# Side-chain changes in a minibinder against a DUF3224 domain-containing protein

## The starting interface

The target was a DUF3224 domain-containing protein from Actinomycetes, possibly a single domain of it, and the binder was a helical miniprotein of 64 residues. Nothing was measured in a laboratory: all structures and outcomes came from computational prediction.

Target sequence: MTSTTGTFTVAEFNPQPYSAQVETGLPNGYVLMRKEFSGAISGTAYTQFVFAFDEQRGGTYVAMESFTGSIDGLEGTCNIAHSATATGGDRSHELVIIVPGSGTGALAGISGTGSIVIDTDGTHHLNLDYNIAS

Starting design: DVKEKKANIKAFIFYNAYDTKELVKELKDLDDDDITEIFEELKKKNFTIEKLKKLLKKIKKRKQ

The predicted pose of the binder on its target:
């Protein structure tokens, strides 16, 4: 198990057309993001992000990311799934996983867990604890 | 609609900001045209929380 970290910014945040077939107590949405990573995790990710939030109360999001780049010098691709619940700026019920079986190249066989931390200036840290099966 | 635009702006704030409470409060008092303006800016490349804060300040001064 190896621990590593990178920073990322959200370079694109593109809400998508969405027509919910069921109206719930919260607006739903679907967003496509592009993220740029720097550090020991460096590269680009494209993210499918779905949420149920309102303007004032927050809510929950679930995301699936396709990453391409380098992790600790290992070049390849993988998927990272993540989610969290936010209520007024607090985060809870966080999940971050590297999807088993998704790795390619030098990342083939990667799996793991992680966390996302936001700095005071808005920069995100992705922390990963990973293993690569041989 | 404006409700969906507000939700997407909130999702942007939630995902990108360290402190979200003040920004969420500022959205509360905005009219539909202001919300639409923010929504269109949010879709531009490299829109950030800092740009959002500047845009909110501009809107606030405009309404004085």
């Amino acid at each position: 198990m190896t621990s590593t970290t990178g920073t990322f910014t959200v370079a694109e945040f593109n809400p998508q057309p969405y027509s919910a077939q069921v109206e719930t107590g919260l607006p739903n949405g679907y967003v496509l993001m592009r993220k740029e990573f720097s550090g020991a995790i460096s590269g680009t990710a494209y993210t499918q992000f779905v949420f149920a939030f309102d303007e004032q109360r927050g809510g929950t999001y679930v995301a699936m990311e396709s990453f391409t780049g380098s992790i600790d010098g290992l070049e390849g691709t993988c998927n990272i799934a993540h989610s969290a619940t936010a209520t007024g700026g607090d985060r809870s019920h966080e999940l971050v996983i590297i999807v088993p079986g998704s790795g390619t190249g030098a990342l083939a066989g990667i799996s793991g867990t992680g966390s996302i931390v936001i700095d005071t200036d808005g920069t995100h840290h992705l922390n990963l604890d990973y293993n690569i099966a041989s | 609609d404006v409700k969906e635009k507000k939700a997407n702006i909130k999702a942007f704030i939630f995902y990108n900001a360290y402190d979200t409470k003040e920004l969420v409060k500022e959205l509360k008092d905005l009219d539909d045209d202001d919300i639409t303006e923010i929504f269109e800016e949010l879709k531009k490349k490299n829109f950030t929380i800092e740009k959002l804060k500047k845009l909110l300040k501009k809107i606030k001064k405009r309404k004085q």

The binder's first helix lay across the target's strands. Its A7, N8, A11, F12 and F14 covered a largely nonpolar surface formed by target F13, P15, P27, F51 and F53. Binder Y15 sat among target V10, M33, K35, F49, Y61 and H82, hydrogen bonding to K35 and, through its backbone, to H124. The third helix rested on target F13 and P15.

Each trial was made from, and compared with, the best design so far, called the incumbent. Changes always refer to binder residues.

## The first helix and its flanking contacts

In trial 1, E4M and K43Q were expected to strengthen the complex. In the first helix, E4 had grazed target Y18, whereas methionine brushed target P27, N28 and G29. In the third, glutamine lay against target P15 as lysine had. Removing charge beside nonpolar residues may have helped, though the contacts explained little. Both changes were carried forward.

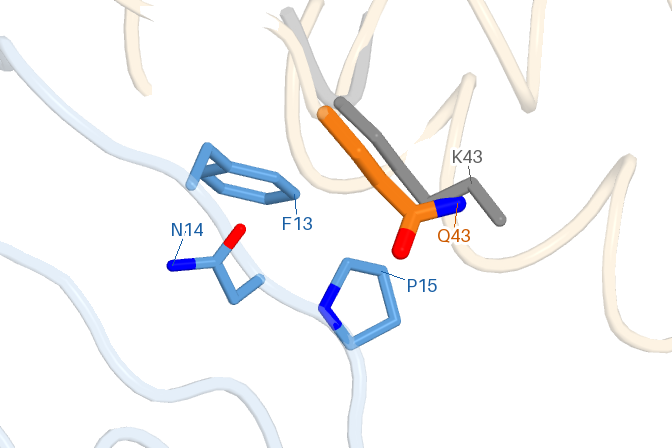
K43Q beside target F13, N14 and P15, with the old side chain gray, the new one orange and target residues blue. Only one of the repeated predictions is pictured each time, with dashes for its possible hydrogen bonds; only those that persist from model to model count as bonds in the text.

In trial 2, N8I, F14Q, K45H and F47Y sharply lowered predicted affinity. I8 kept the contacts with target P15 and F51, while Q14 offered target F53 a polar amide in place of a ring. In the loop after the third helix, H45 lost target E12, and Y47 settled on target F13 and P15 as binder L42 and F39 lost those contacts. The tyrosine may have displaced them, but no change was tested alone.

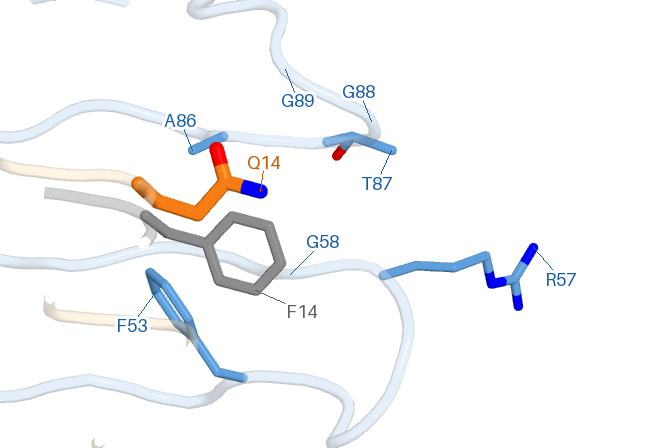
F14Q with target F53, R57, G58 and A86 to G89.

In trial 3, F12I, F14P, Y15W and K45R fell far behind the incumbent in the prediction. The variant could not be placed reliably on the target, so its contacts were unknown. Proline could have distorted the first helix where it met target F53, and tryptophan could have crowded the Y15 site.

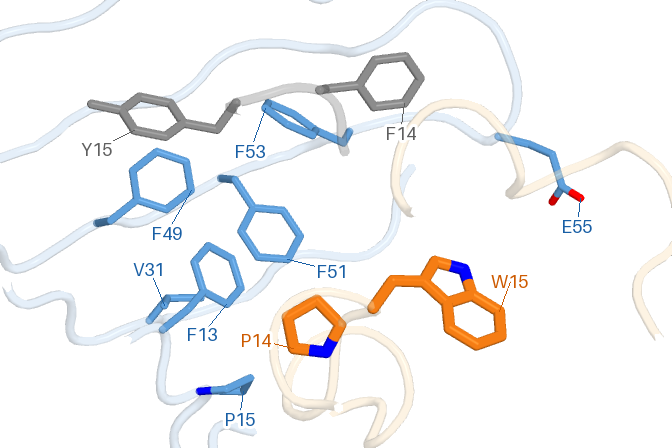
Y15W and F14P laid onto the earlier design's pose, near target F13, F49, F51 and F53.

## The surface around target R91

In trial 4, K10V, Y18A, T20L and F39Y were predicted to make the complex stronger. V10 gave up a salt bridge with target E55 but packed against D54 and E55, and Y39 stayed on target P15. In the loop after the first helix, A18 only skimmed target I118 to T120, where tyrosine had packed. In the second helix, L20 reached target G89 and R91, whereas threonine had merely grazed G88.

The backbones of binder F14 and A17 also gained hydrogen bonds to target R91. A smaller residue at 18 and a more hydrophobic one at 20 may together have let this region seat better. This variant became the incumbent.

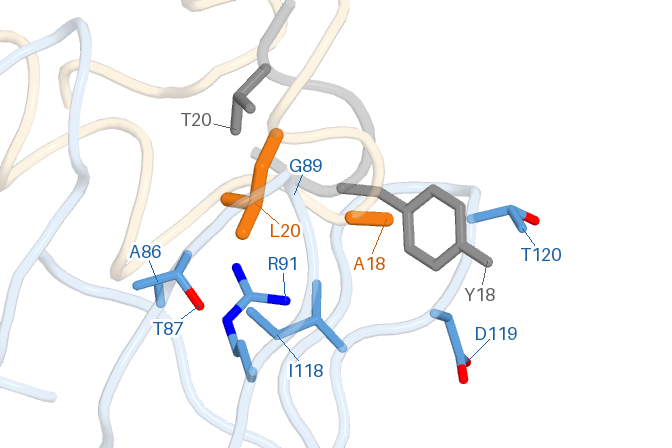
Y18A and T20L with target G89, R91 and I118 to T120.

In trial 5, A17F and F47V cut predicted affinity severely. F17 barely reached target I118 and T120, and V47 made only glancing contacts around target V10. The backbone hydrogen bonds from positions 14 and 17 to target R91 disappeared, as did L20's packing on it, suggesting that the ring at 17 disturbed this region.

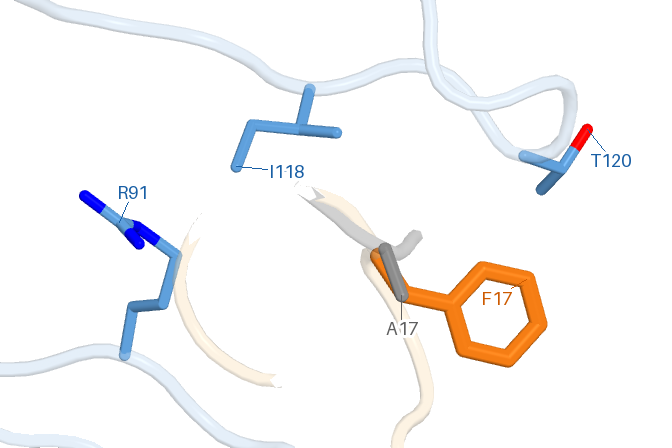
A17F with target R91, I118 and T120.

In trial 6, the model carrying F14K and L20Q underperformed the incumbent. K14 still touched target F53 but lost A86 and the backbone bond to R91, while Q20 only brushed target G89. Both changes put polar groups where hydrophobic side chains had packed, a plausible cause.

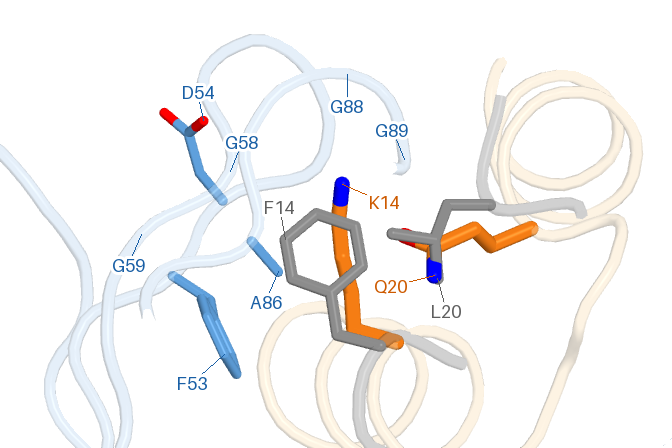
F14K and L20Q with target F53, A86, G88 and G89.

## Target F13 and the peripheral loops

In trial 7, F12I and Q43M were expected to weaken the complex greatly. I12 still met target F13 and M43 still met target P15, although binder L42 lost both. Isoleucine is flat-faced in neither shape nor chemistry and favors helices less strongly than many residues, so it may have replaced the ring poorly. The contacts did not settle the cause.

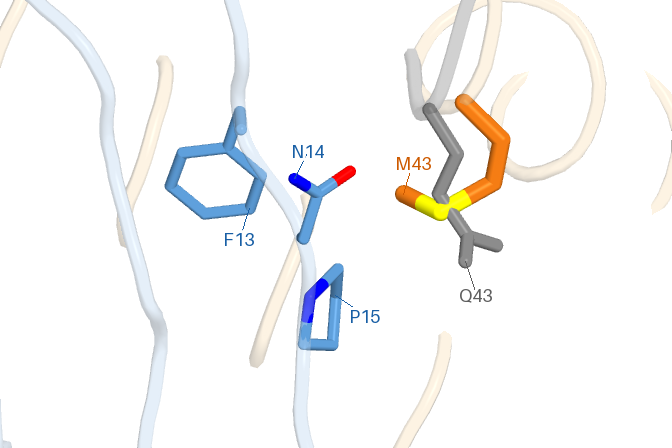
Q43M with target F13, N14 and P15.

In trial 8, K21R and K28R, both in the second helix, left predicted affinity about the same. The lysines had made little or no contact. R21 formed a salt bridge with target D90 and a hydrogen bond to the G88 backbone, while R28 bonded to the backbone of target E55. Such peripheral bonds probably compete with water and yield little.

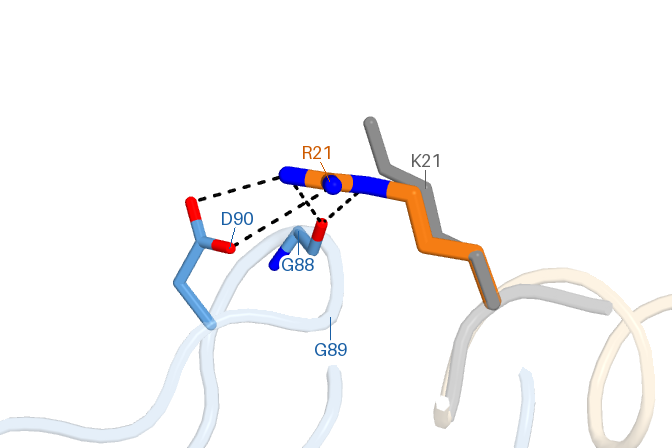
K21R with target G88, G89 and D90.

In trial 9, K28R and E50Q roughly matched the incumbent in the prediction. R28 again bonded to the target E55 backbone and also packed on E55 and Q56. In the fourth helix, Q50 bonded to the backbone of target D121, which glutamate had only grazed. Removing a negative charge near this aspartate brought no evident gain.

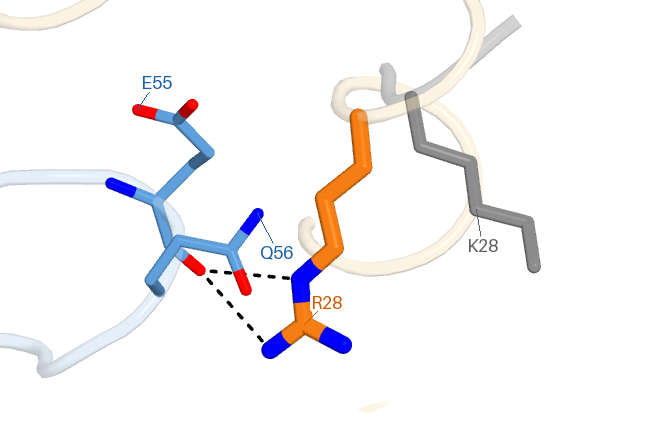
K28R with target E55 and Q56.

## The central site and its rim

In trial 10, F14V and Y15E were expected to leave the complex essentially unchanged. V14 kept target F53, A86 and the backbone bond to R91, and added Y61. E15 lost target V10, Y61 and H82 but retained M33, F49 and the backbone bond to H124, and formed a salt bridge with K35. That charge pair may have offset the lost packing. Neither ring was indispensable in this combination.

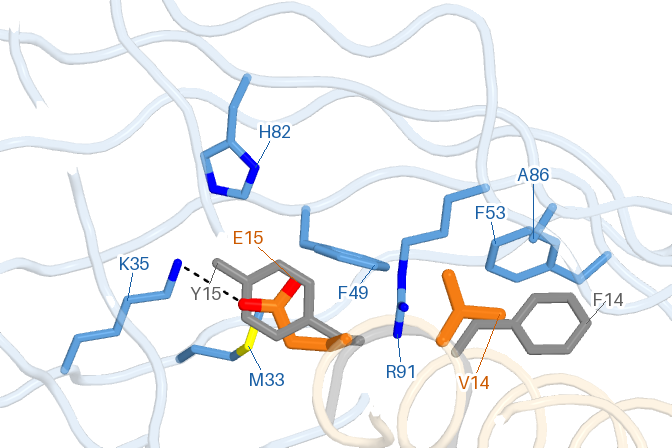
Y15E and F14V with target M33, K35, F49, F53 and R91.

In trial 11, V10R, I13L, Q43V and K45L lowered predicted affinity steeply. The original residues had packed on target D54 and E55, grazed R91, and contacted P15 and E12, respectively. No dependable binding position emerged, so contacts could not explain the result.

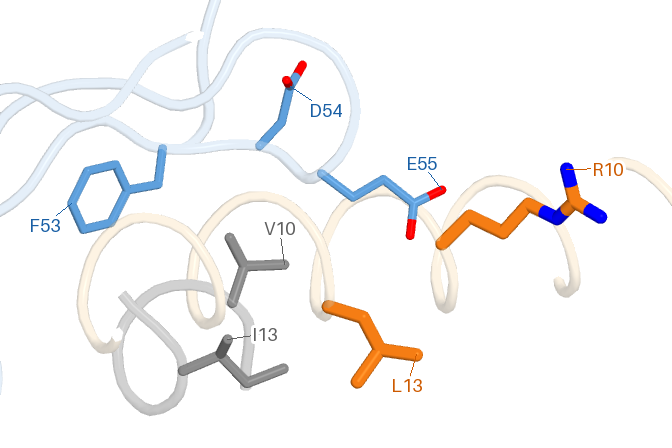
V10R and I13L laid onto the earlier design's pose, near target F53, D54 and E55.

In trial 12, K21R and E50Q were computed to be about level with the incumbent. R21 bonded to the target G88 backbone and packed on G89, while Q50 bonded to and packed on target D121. Added polar contacts at the rim again made no clear difference.

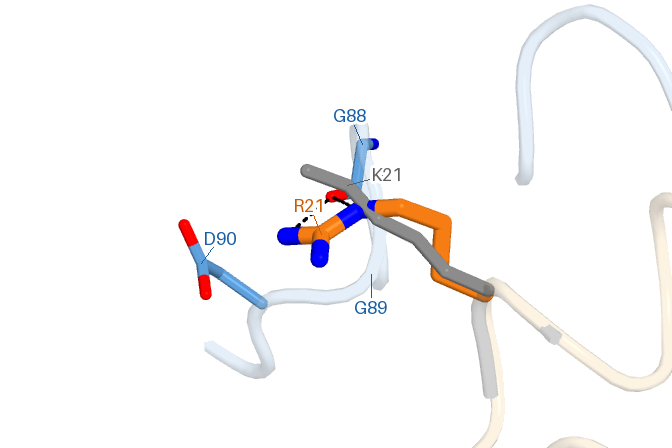
K21R with target G88, G89 and D90.

In trial 13, N8F and L42I were predicted to leave the complex about as strong as before. F8 kept target P15 and traded F51 for F13 and V31, while I42 kept target F13 but lost P15. Hydrophobic packing seemed to be redistributed without net gain.

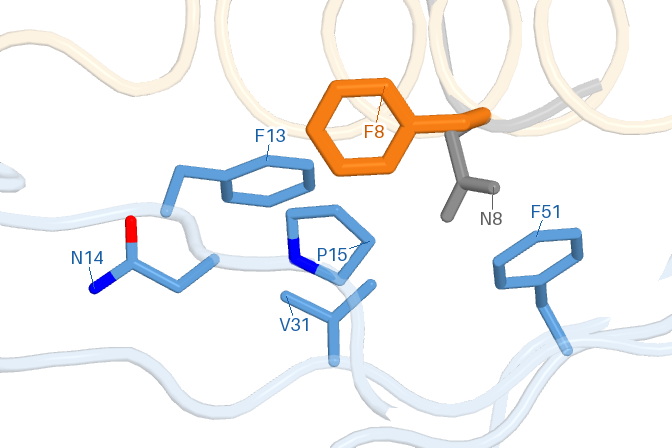
N8F with target F13, P15, V31 and F51.

## The nonpolar face and its borders

In trial 14, M4L, A7V, Y15L and L20H reduced predicted affinity heavily. L4 lost target P27, while V7 kept P27 and F51. L15 retained part of the tyrosine's packing but could not hydrogen bond to target K35. H20 lost target R91, as did the backbone of binder A17. Losses at several sites may have added up.

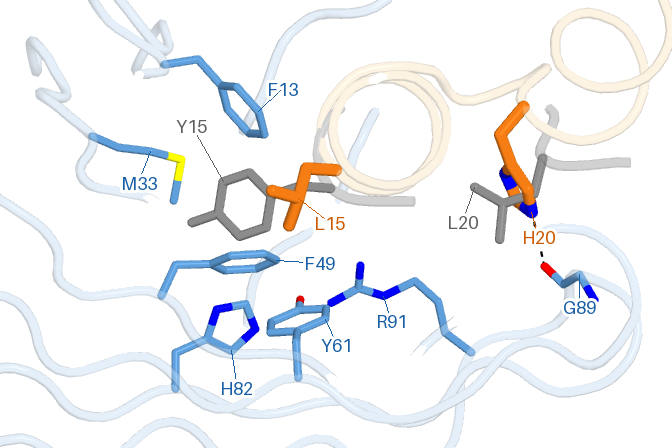
Y15L and L20H with target M33, F49, Y61, G89 and R91.

In trial 15, A18R, L20F, L27T and L42N were on a par with the incumbent in the prediction. R18 packed along target I118 to T120 and bonded to the I118 backbone. F20 kept target G89 and R91 and added A86 and D90. T27, like leucine, only grazed target E55, and N42 largely withdrew from target F13 and P15. Gains may have balanced losses, and a small residue at 18 was evidently not required.

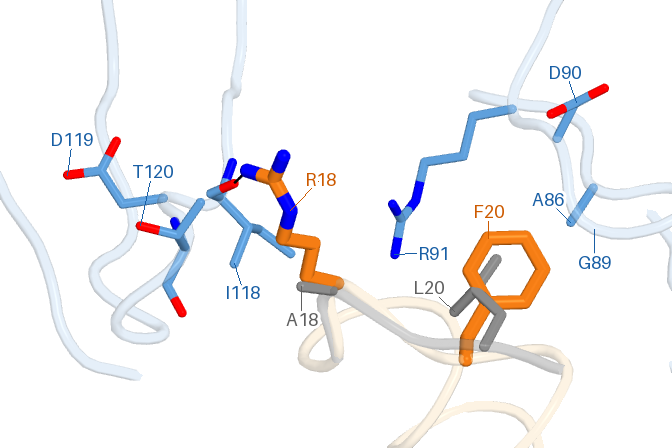
L20F and A18R with target A86, G89 to R91 and I118 to T120.

In trial 16, Y15H and L42F were expected to weaken the complex. H15 kept the hydrogen bonds to target K35 and H124 but lost V10, Y61 and H82, while F42 preserved leucine's contacts. Histidine may have given up tyrosine's reach without supplying glutamate's compensating charge.

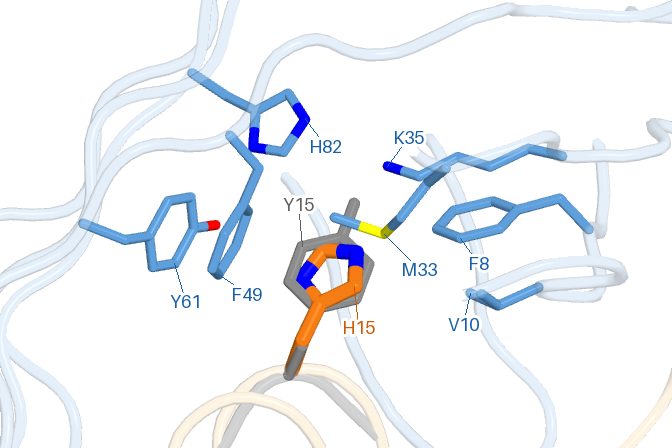
Y15H with target V10, M33, K35, F49, Y61 and H82.

In trial 17, N8H, V10R, A18E and K45P lowered predicted affinity. H8 kept target P15 and F51, and R10 bonded to the target E55 backbone but left D54. E18 packed on target I118 to T120, placing its charge near D119, and gained a backbone bond to R91. P45 lost target E12. Elsewhere, binder K6 lost its salt bridge with target E55, N16 left H124 and L20 left R91, losses that may have outweighed the new bonds.

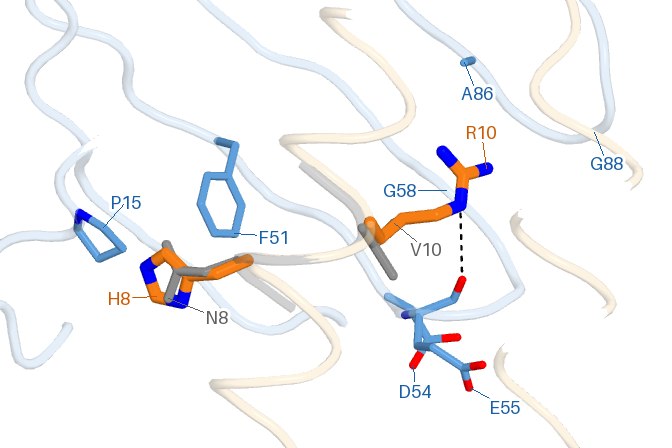
V10R and N8H with target P15, F51, D54 and E55.

In trial 18, the model with A7M, N16P, Y39R and F47Y ranked far below the incumbent and had no reliable placement on the target. Methionine may have crowded target P27 and F51, proline may have distorted the helix end at target H124, and arginine may have suited target P15 poorly. These explanations remained conjectural.

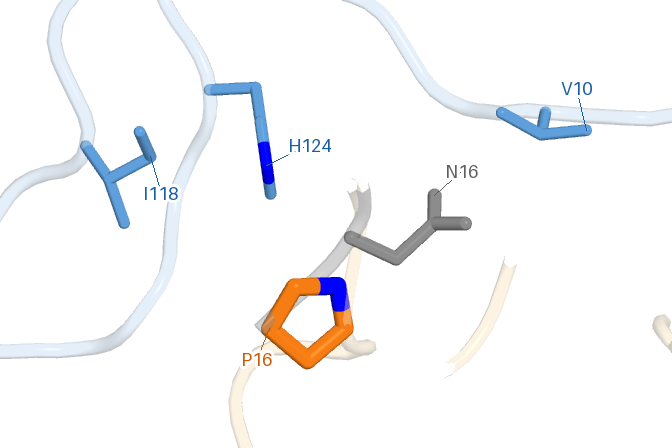
N16P with target V10, I118 and H124.

## The final interface

The best design came from trial 4 and carried E4M, K10V, Y18A, T20L, F39Y and K43Q. It was predicted to bind better than the starting design, with a confidently modelled interface.

Final design: DVKMKKANIVAFIFYNAADLKELVKELKDLDDDDITEIYEELQKKNFTIEKLKKLLKKIKKRKQ

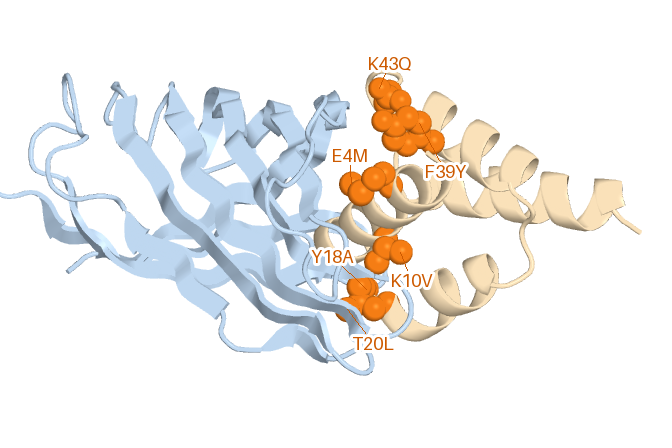
The final complex, with the target pale blue, the binder pale orange and side chains that differ from the start as orange spheres.

Because changes came in groups, preferences at single positions were inferences. The predictions favored an intact first helix over target F13, P27, F51 and F53, with alanine at binder positions 7 and 11, phenylalanine at 12 and a hydrophobic residue at 14. Position 15 suited tyrosine, which combined packing with a bond to target K35, although glutamate served as well alongside V14. Around target R91, they favored alanine at 17, leucine or phenylalanine at 20, and preserved backbone hydrogen bonds. Uncharged residues at 4, 10, 39 and 43 completed the best design.

The sets that fared worse in the predictions included proline in the first helix, bulk at 7 or 17, polar residues at 14 or 20, arginine at 10, or replacements of K45 or F47. Extra polar contacts from positions 21, 28 and 50 offered no predicted advantage.